The starting design is a 79-residue minibinder with two helices. It lays its second helix across a surface made mostly of loops on the target, a KANL3/Tex30 alpha/beta hydrolase-like domain-containing protein from Actinomycetota. All structures and binding outcomes here are computed predictions, not measurements.

Target sequence: MRIETSAGPAEIELDEVDDPAFLLVITHGAGGGVDAKDILAVRDSAIEAGGAVARVTQPYRVAGRRAPGAADKQDEAWREIVAALRTRFAGLPLVQGGRSNGARVACRTAVDVGARGVIALSFPLHPPGKPDKSRRAELLAPGDIEVVVINGGSDPFGVPDPADAAEVKVIPKQAHSFRTGFDVIAATVEPWLRRWR

Starting binder: QEEDEEDETSRELRELMRLMKDLRELMREFRRARRRARRRRGGSDSDEELLEEIEFEIMELAQEIVEAFKRLLQLALQQ

This is the structural model for those sequences.
């Protein structure tokens, strides 16, 4: 499925269920794709919870670029994508999420799109070795919207403070990209998805 | 089926090579953005923000490369 945006077309991989209870919209990291194993673990948990799933390849990535460009342009395109998906899935609670840079988009836009909840995979709190360059404000941008963070304990981009989200799940010995722990990801998000539907 | 026959070392090497190609492409984007910012008489706040975001993505990619290289070294040491 294609959605036209002010930044070009987005590509959507849809996983539908009969009479869905909610919509999950989830996206990739900067140079990544929507087939990353952590994204698929969340997708599978959402389907099991009775949700429809839209895995979004953002316009910059469809165009073949690795970097998303300016955050305000990225967020504008994201709001347009979610609005189009919400029209197709009218009346459903919205959960949105992403990994790495995609988690930042999901947090920054959560209020604007009316998300019920946010799933943040490997939230990149700060650059390695530069904790004072924090993106904590983006993590807090959802306000009262519940955010669930899942990070590797050895992630050099930092680990969010448990006080700054509804849950911060730390998977020991995992770095910025998960090699194991997909069962922990699924088990962590499953009760939240059921809560938000 | 081909994935089941391919050993883990070959998969990790292919991933590392892909990440290195991505790094070259991202460095080109950074240099282009920097040249544009310089042409605008010292740049703007939006130019500086764009450069910082590309730099952040370069650092993310560098970490992925380090992790892929460590996995390859680990596989080599097991043999």
């Amino acid at each position: 499925m294609r959605i036209e945006t002010s930044a070009g077309p987005a590509e959507i991989e849809l996983d539908e269920v009969d009479d869905p209870a909610f919509l999950l919209v989830i996206t990739h990291g900067a140079g990544g794709g929507v087939d990353a194993k952590d994204i698929l673990a969340v997708r599978d948990s959402a389907i099991e919870a009775g949700g429809a799933v839209a895995r979004v390849t953002q316009p910059y990535r469809v165009a073949g670029r690795r970097a998303p460009g300016a955050a305000d342009k990225q967020d504008e395109a994201w709001r347009e994508i979610v609005a189009a998906l919400r029209t197709r899935f009218a009346g459903l609670p919205l959960v949105q999420g992403g990994r790495s840079n995609g988690a930042r988009v999901a947090c920054r836009t959560a209020v604007d799109v009316g998300a019920r909840g946010v799933i943040a995979l490997s939230f990149p709190l700060h650059p390695p070795g530069k904790p004072d360059k924090s993106r904590r404000a983006e993590l807090l941008a959802p306000g009262d919207i519940e955010v669930v963070v899942i990070n590797g304990g050895s992630d050099p981009f930092g680990v969010p403070d448990p006080a700054d989200a509804a849950e911060v799940k730390v998977i020991p010995k995992q770095a910025h990209s998960f090699r194991t722990g997909f069962d922990v990801i699924a088990a962590t998000v499953e009760p939240w998805l059921r809560r938000w539907r | 089926q081909e994935e089941d026959e391919e050993d883990e070392t070959s998969r990790e090497l292919r991933e590392l090579m892909r990440l290195m190609k991505d790094l070259r492409e991202l460095m080109r984007e950074f240099r282009r953005a920097r040249r544009r910012a310089r042409r605008r008489r010292g740049g703007s706040d939006s130019d500086e923000e764009l450069l910082e975001e590309i730099e952040f993505e370069i650092m993310e990619l560098a970490q992925e490369i380090v992790e892929a290289f460590k996995r390859l070294l680990q596989l080599a040491l097991q043999q």

Along the binder's second helix, Glu53 forms salt bridges with target Arg104 and Arg135, and Phe56 lies against target Pro124, Pro127, Arg135 and Phe157. Binder Glu57 and Glu60 hydrogen-bond to target Asn101 and Ser100, respectively. Target Arg66 pairs with an acid from each binder helix, Asp22 and Glu64. Each step is compared with the reference, the best design up to that point.

Step 1, Q79H, leaves predicted affinity about the same. The residue sits in the binder's terminal loop, where neither glutamine nor histidine keeps hold of the target.

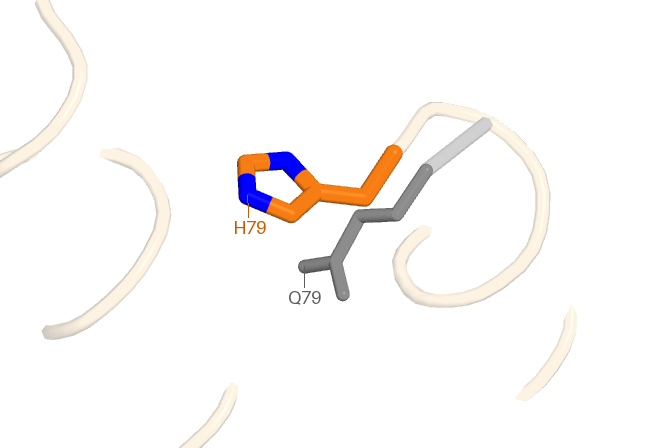
Q79H, with the old binder overlaid on the new pose and no target residue near enough to draw; close-ups show the old side chain in gray, the new in orange and target residues in blue. Only one of the repeated predictions is pictured each time, with dashes for its possible hydrogen bonds; the text goes by what most predictions agree on, which may be fewer bonds.

Step 2, E60S, gives a poorer predicted binder. Binder Glu60 reaches the hydroxyl of target Ser100 and rests against Phe157, whereas the serine variant cannot be placed reliably. Serine probably lacks the length, and perhaps the charge, to stand in for glutamate.

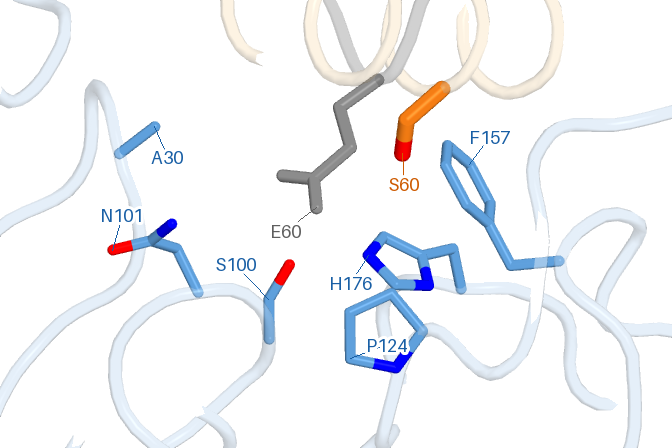
E60S, shown with target Ala30, Ser100, Phe157 and His176.

In step 3, E57K is predicted to bind more weakly. Binder Glu57 fits against target Ala30, Ala67 and Pro68 while bonding to Asn101, and with lysine no dependable binding mode emerges. A long, positive side chain may be hard to house among these loops on an arginine-rich surface.

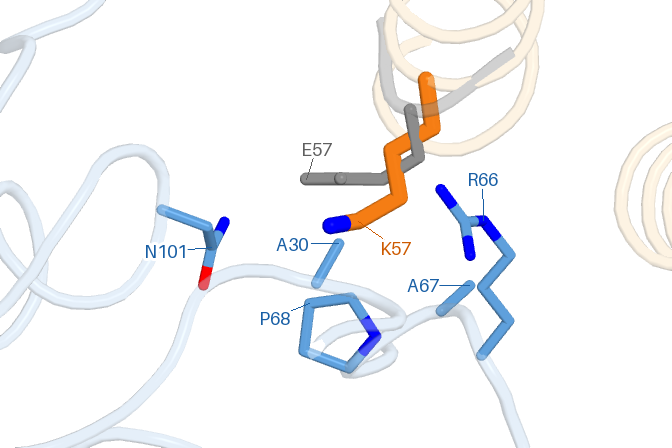
E57K, overlaid on the earlier design's pose, with target Ala30, Arg66, Ala67, Pro68 and Asn101.

With E57A in step 4, predicted affinity increases, and this becomes the reference. Alanine gives up the bond to target Asn101 and only grazes Ala30 and Ala67. Elsewhere, binder Glu29 picks up target Arg65 and the Arg66 backbone, and binder Glu49 meets target Ala70, while binder Leu61 and Glu64 let go of target Arg66. Taken with the lysine result, this suggests that a small, neutral residue lets the helices settle more comfortably than a long one of either charge.

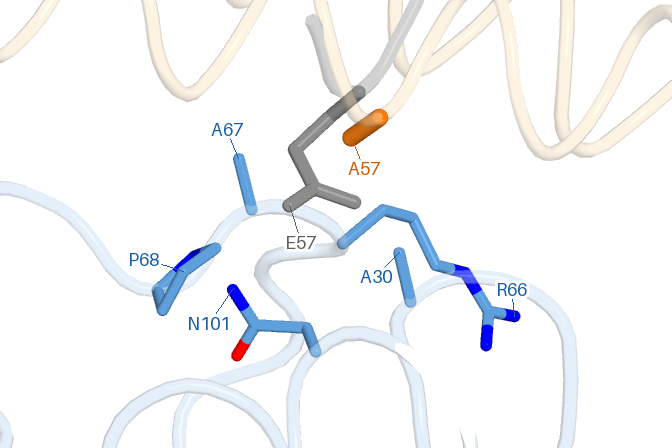
E57A among target Ala30, Arg66, Ala67, Pro68 and Asn101.

Step 5, A76I, scores level with the reference. Neither side chain engages the target from this far end of the second helix. Contacts shift elsewhere to no net effect: binder Glu55 gains a salt bridge to target Lys130, for example, while binder Glu29 releases target Arg65 and Arg66.

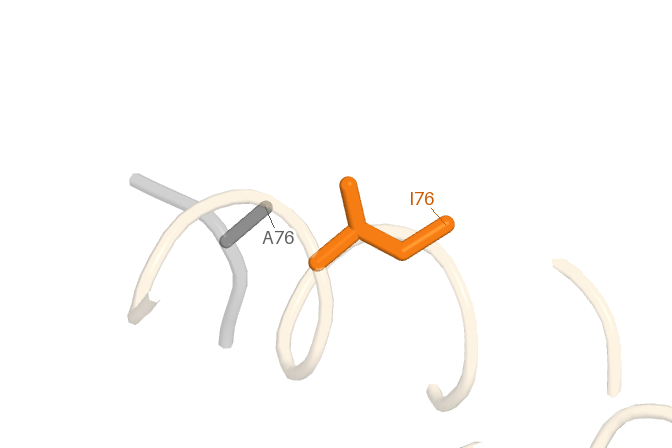
A76I, with no target residue close enough to show.

In step 6, I54V makes little difference to predicted binding. Both side chains touch target Ala67 from the second helix, so isoleucine's extra carbon appears dispensable.

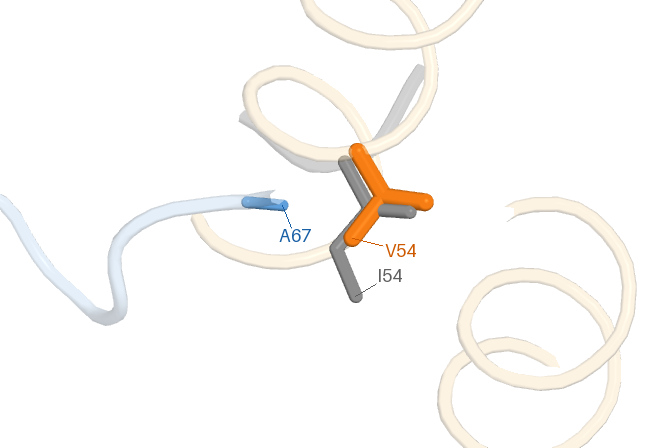
I54V beside target Ala67.

Predicted affinity holds steady with A68V in step 7. This second-helix position has no lasting target contact in either form. Binder Glu52 gains a salt bridge to target Lys133, but binder Glu29 loses its bond to the target Arg66 backbone.

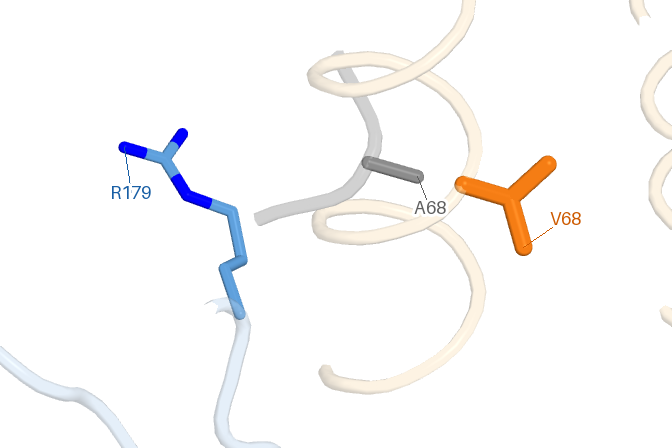
A68V, shown with target Arg179.

Step 8, E60D, scores below the reference. Aspartate keeps the charge but is one carbon shorter, and it hydrogen-bonds to target His176 in place of the contacts with Ser100 and Phe157. Binder Glu29 and Glu49 also lose contacts. The negative charge alone seems insufficient at position 60.

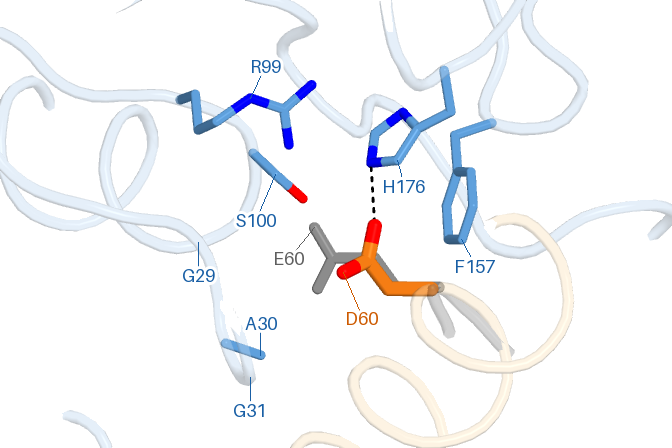
E60D among target Ala30, Arg99, Ser100, Phe157 and His176.

E12Q, in step 9, is predicted to bind about as tightly as the reference. Glu12, early in the binder's first helix, forms a salt bridge with target Arg179. Neutral glutamine drops that contact, which suggests the pairing contributes little.

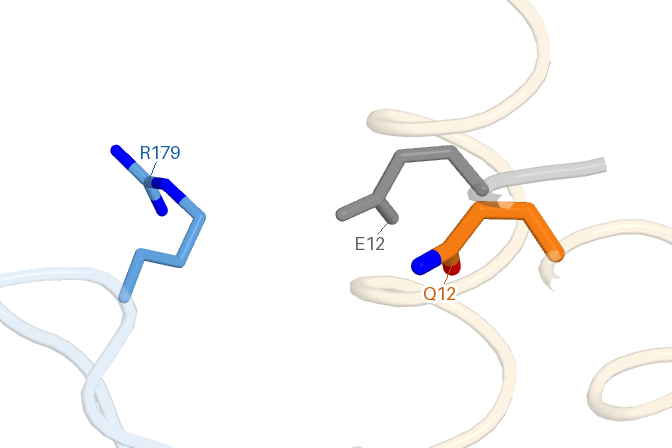
E12Q and target Arg179.

Step 10 is E12D, and predicted affinity is essentially unchanged. The shorter acid keeps the charge but does not hold on to target Arg179, again without apparent cost.

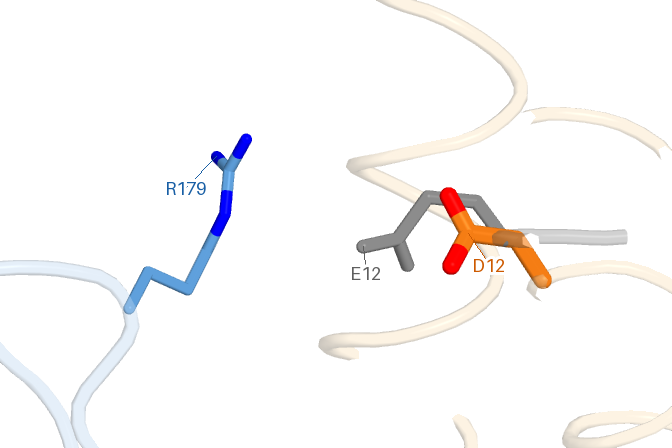
E12D, shown with target Arg179.

Step 11, E12W, scores on a par with the reference. The bulky ring finds no stable partner to replace the bridge to target Arg179. Three quite different side chains are thus tolerated, as might be expected at an interface edge where water weakens charge pairing. Glu12 stays in the binder.

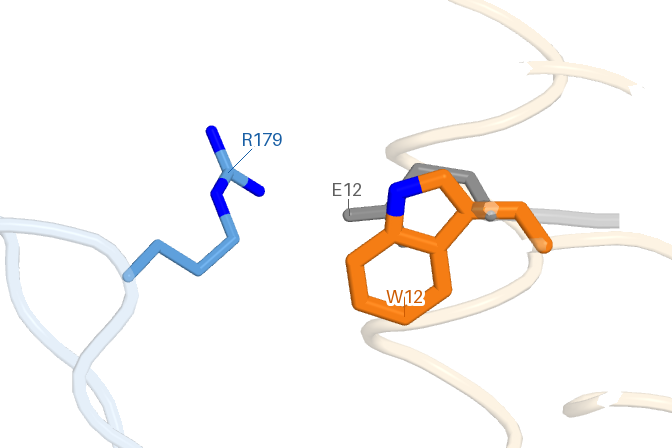
E12W, with target Arg179 in view.

In step 12, E29D is neither a better nor a poorer predicted binder. From the first helix, binder Glu29 leans on target Arg65 and bonds to the Arg66 backbone, and aspartate does neither. These contacts appeared with E57A, but their easy loss suggests they do not by themselves explain that swap's gain.

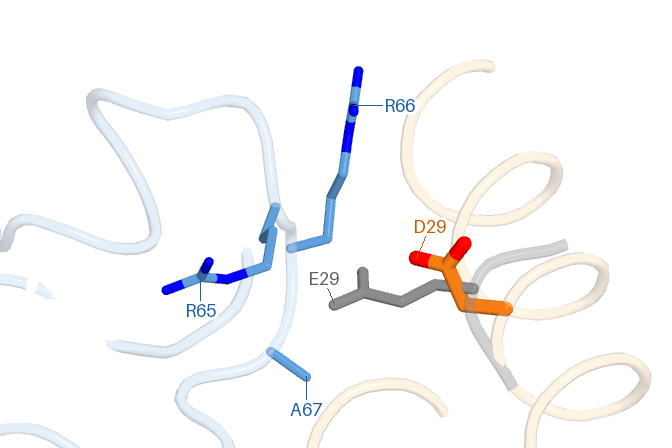
E29D beside target Arg65, Arg66 and Ala67.

Step 13, E49S, leaves predicted binding much as it is. In the second helix, binder Glu49 touches target Ala70 and bonds to the Ala71 backbone, but also sits near the negative charge of Asp72. Serine removes the attractions and the repulsion together, and the two may cancel.

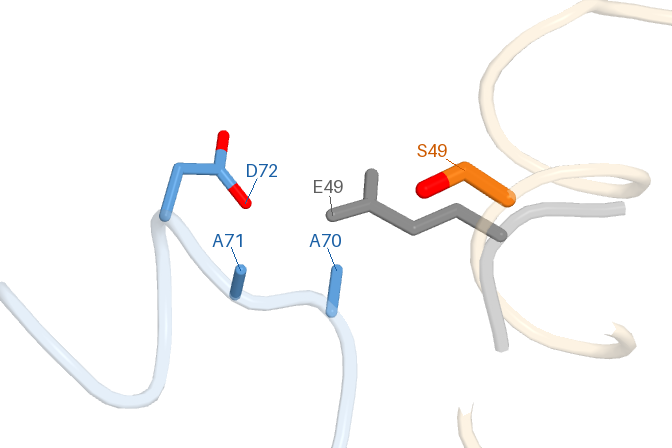
E49S with target Ala70, Ala71 and Asp72.

With E53K in step 14, predicted affinity decreases sharply. Binder Glu53 pairs with both target Arg104 and Arg135, and the lysine variant yields no trustworthy complex. The likely cause is the charge reversal, which replaces those salt bridges with repulsion from the arginines.

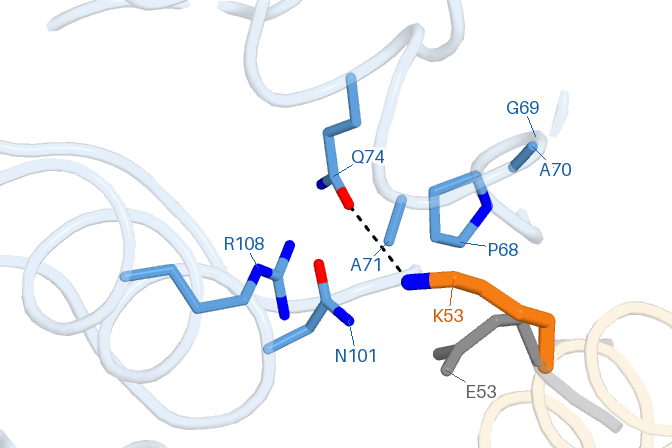
E53K, shown with target Pro68, Ala70, Gln74, Asn101 and Arg108.

Step 15, R71F, is predicted to bind more tightly and is carried forward alongside E57A. Binder Arg71, late in the second helix, has no regular partner, while phenylalanine lies against target Arg179. An aromatic face can pack well on arginine, where a second positive charge would be repelled, and this may account for the gain. Binder Glu67 also engages target His176, and binder Leu19 meets target Gly31.

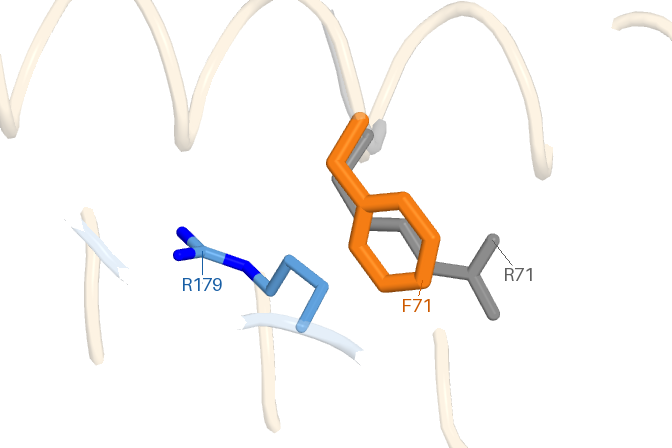
R71F next to target Arg179.

Step 16 applies E60D to the updated reference and scores far below it. This time aspartate keeps the contacts with target Ala30 and Ser100 and adds a bond to His176, but it loses Phe157. Both aspartate variants therefore exchange Phe157 for His176. Glutamate's length may matter because it allows bonding to target Ser100 and packing on Phe157 at once, though the contacts do not explain why the penalty is larger here.

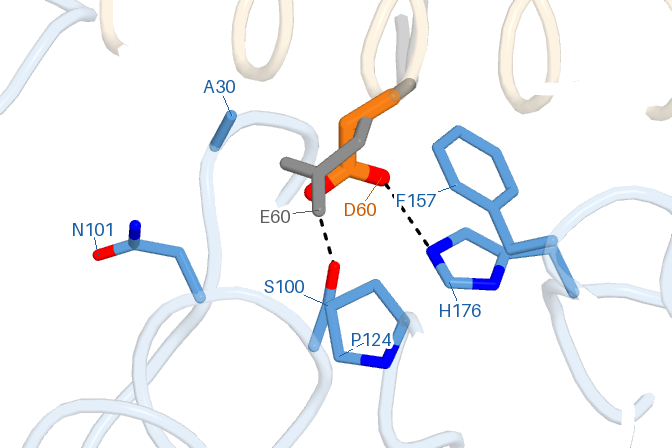
E60D with target Ala30, Ser100, Phe157 and His176.

Step 17, F56W, gives a better predicted binder, which takes over as the reference. Tryptophan occupies the same patch as phenylalanine, formed by target Pro124, His126, Pro127, Arg135 and Phe157. No new partner accounts for the improvement, but the larger ring plausibly covers these proline and aromatic surfaces more fully.

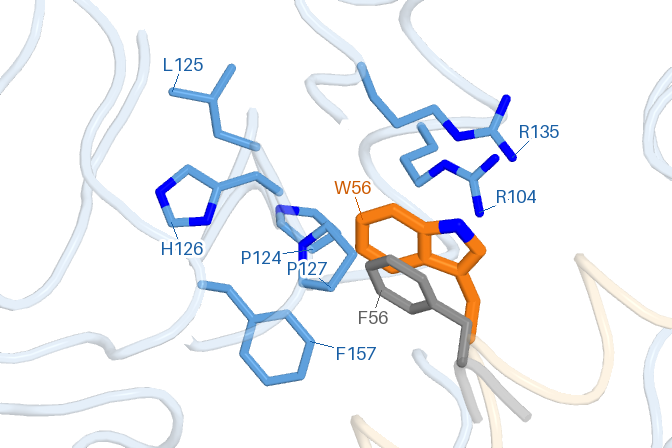
F56W among target Pro124, His126, Pro127, Arg135 and Phe157.

In step 18, E52D scores about the same as the reference. Either acid forms a salt bridge from the second helix to target Arg135, so length seems unimportant here, and the swap is not kept.

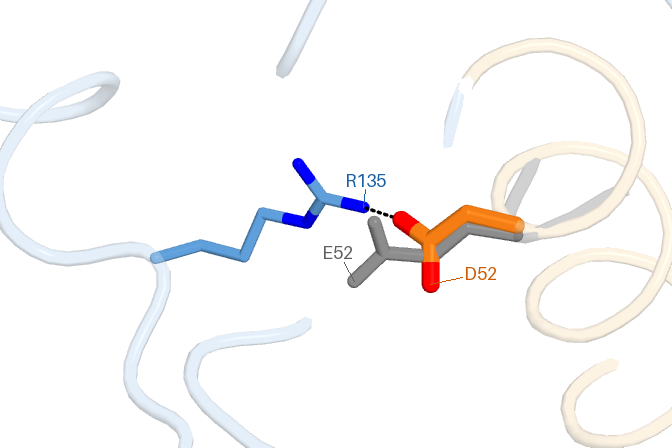
E52D beside target Arg135.

The best design overall is E57A+R71F+F56W. It is predicted to bind far more tightly than the starting design, and its interface is modelled with confidence.

Final binder: QEEDEEDETSRELRELMRLMKDLRELMREFRRARRRARRRRGGSDSDEELLEEIEWAIMELAQEIVEAFKFLLQLALQQ

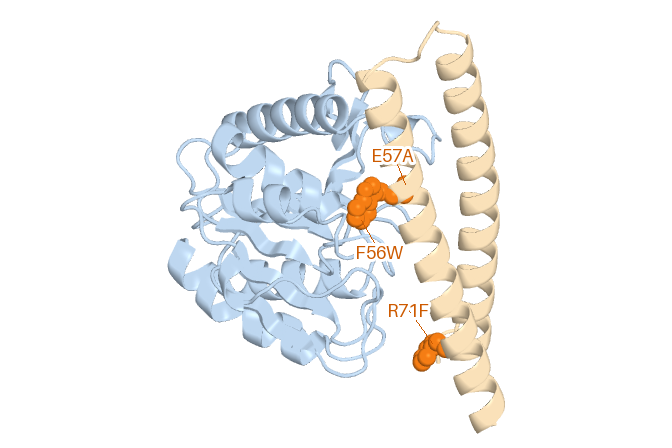
The whole final complex, with the target in pale blue, the binder in pale orange and the side chains changed by E57A+R71F+F56W as orange spheres.

The predictions favor a binder whose second helix carries the interface with a mix of acids and aromatic rings. Position 53 calls for a negative charge facing target Arg104 and Arg135, and position 60 for glutamate's full reach near target Ser100. Position 56 does best with a large aromatic on the patch around target Pro127 and Phe157, and its neighbor 57 with a small, neutral side chain. At 71, phenylalanine is preferred to arginine opposite target Arg179.

The swaps to avoid, by the same predictions, are lysine at binder position 53 or 57 and a shorter residue at 60, even one that keeps the charge. Binder positions 12, 29, 49, 52, 54, 68, 76 and 79 tolerate the replacements tried but gain nothing from them, so a modelled salt bridge or hydrogen bond is not enough to mark a position as important.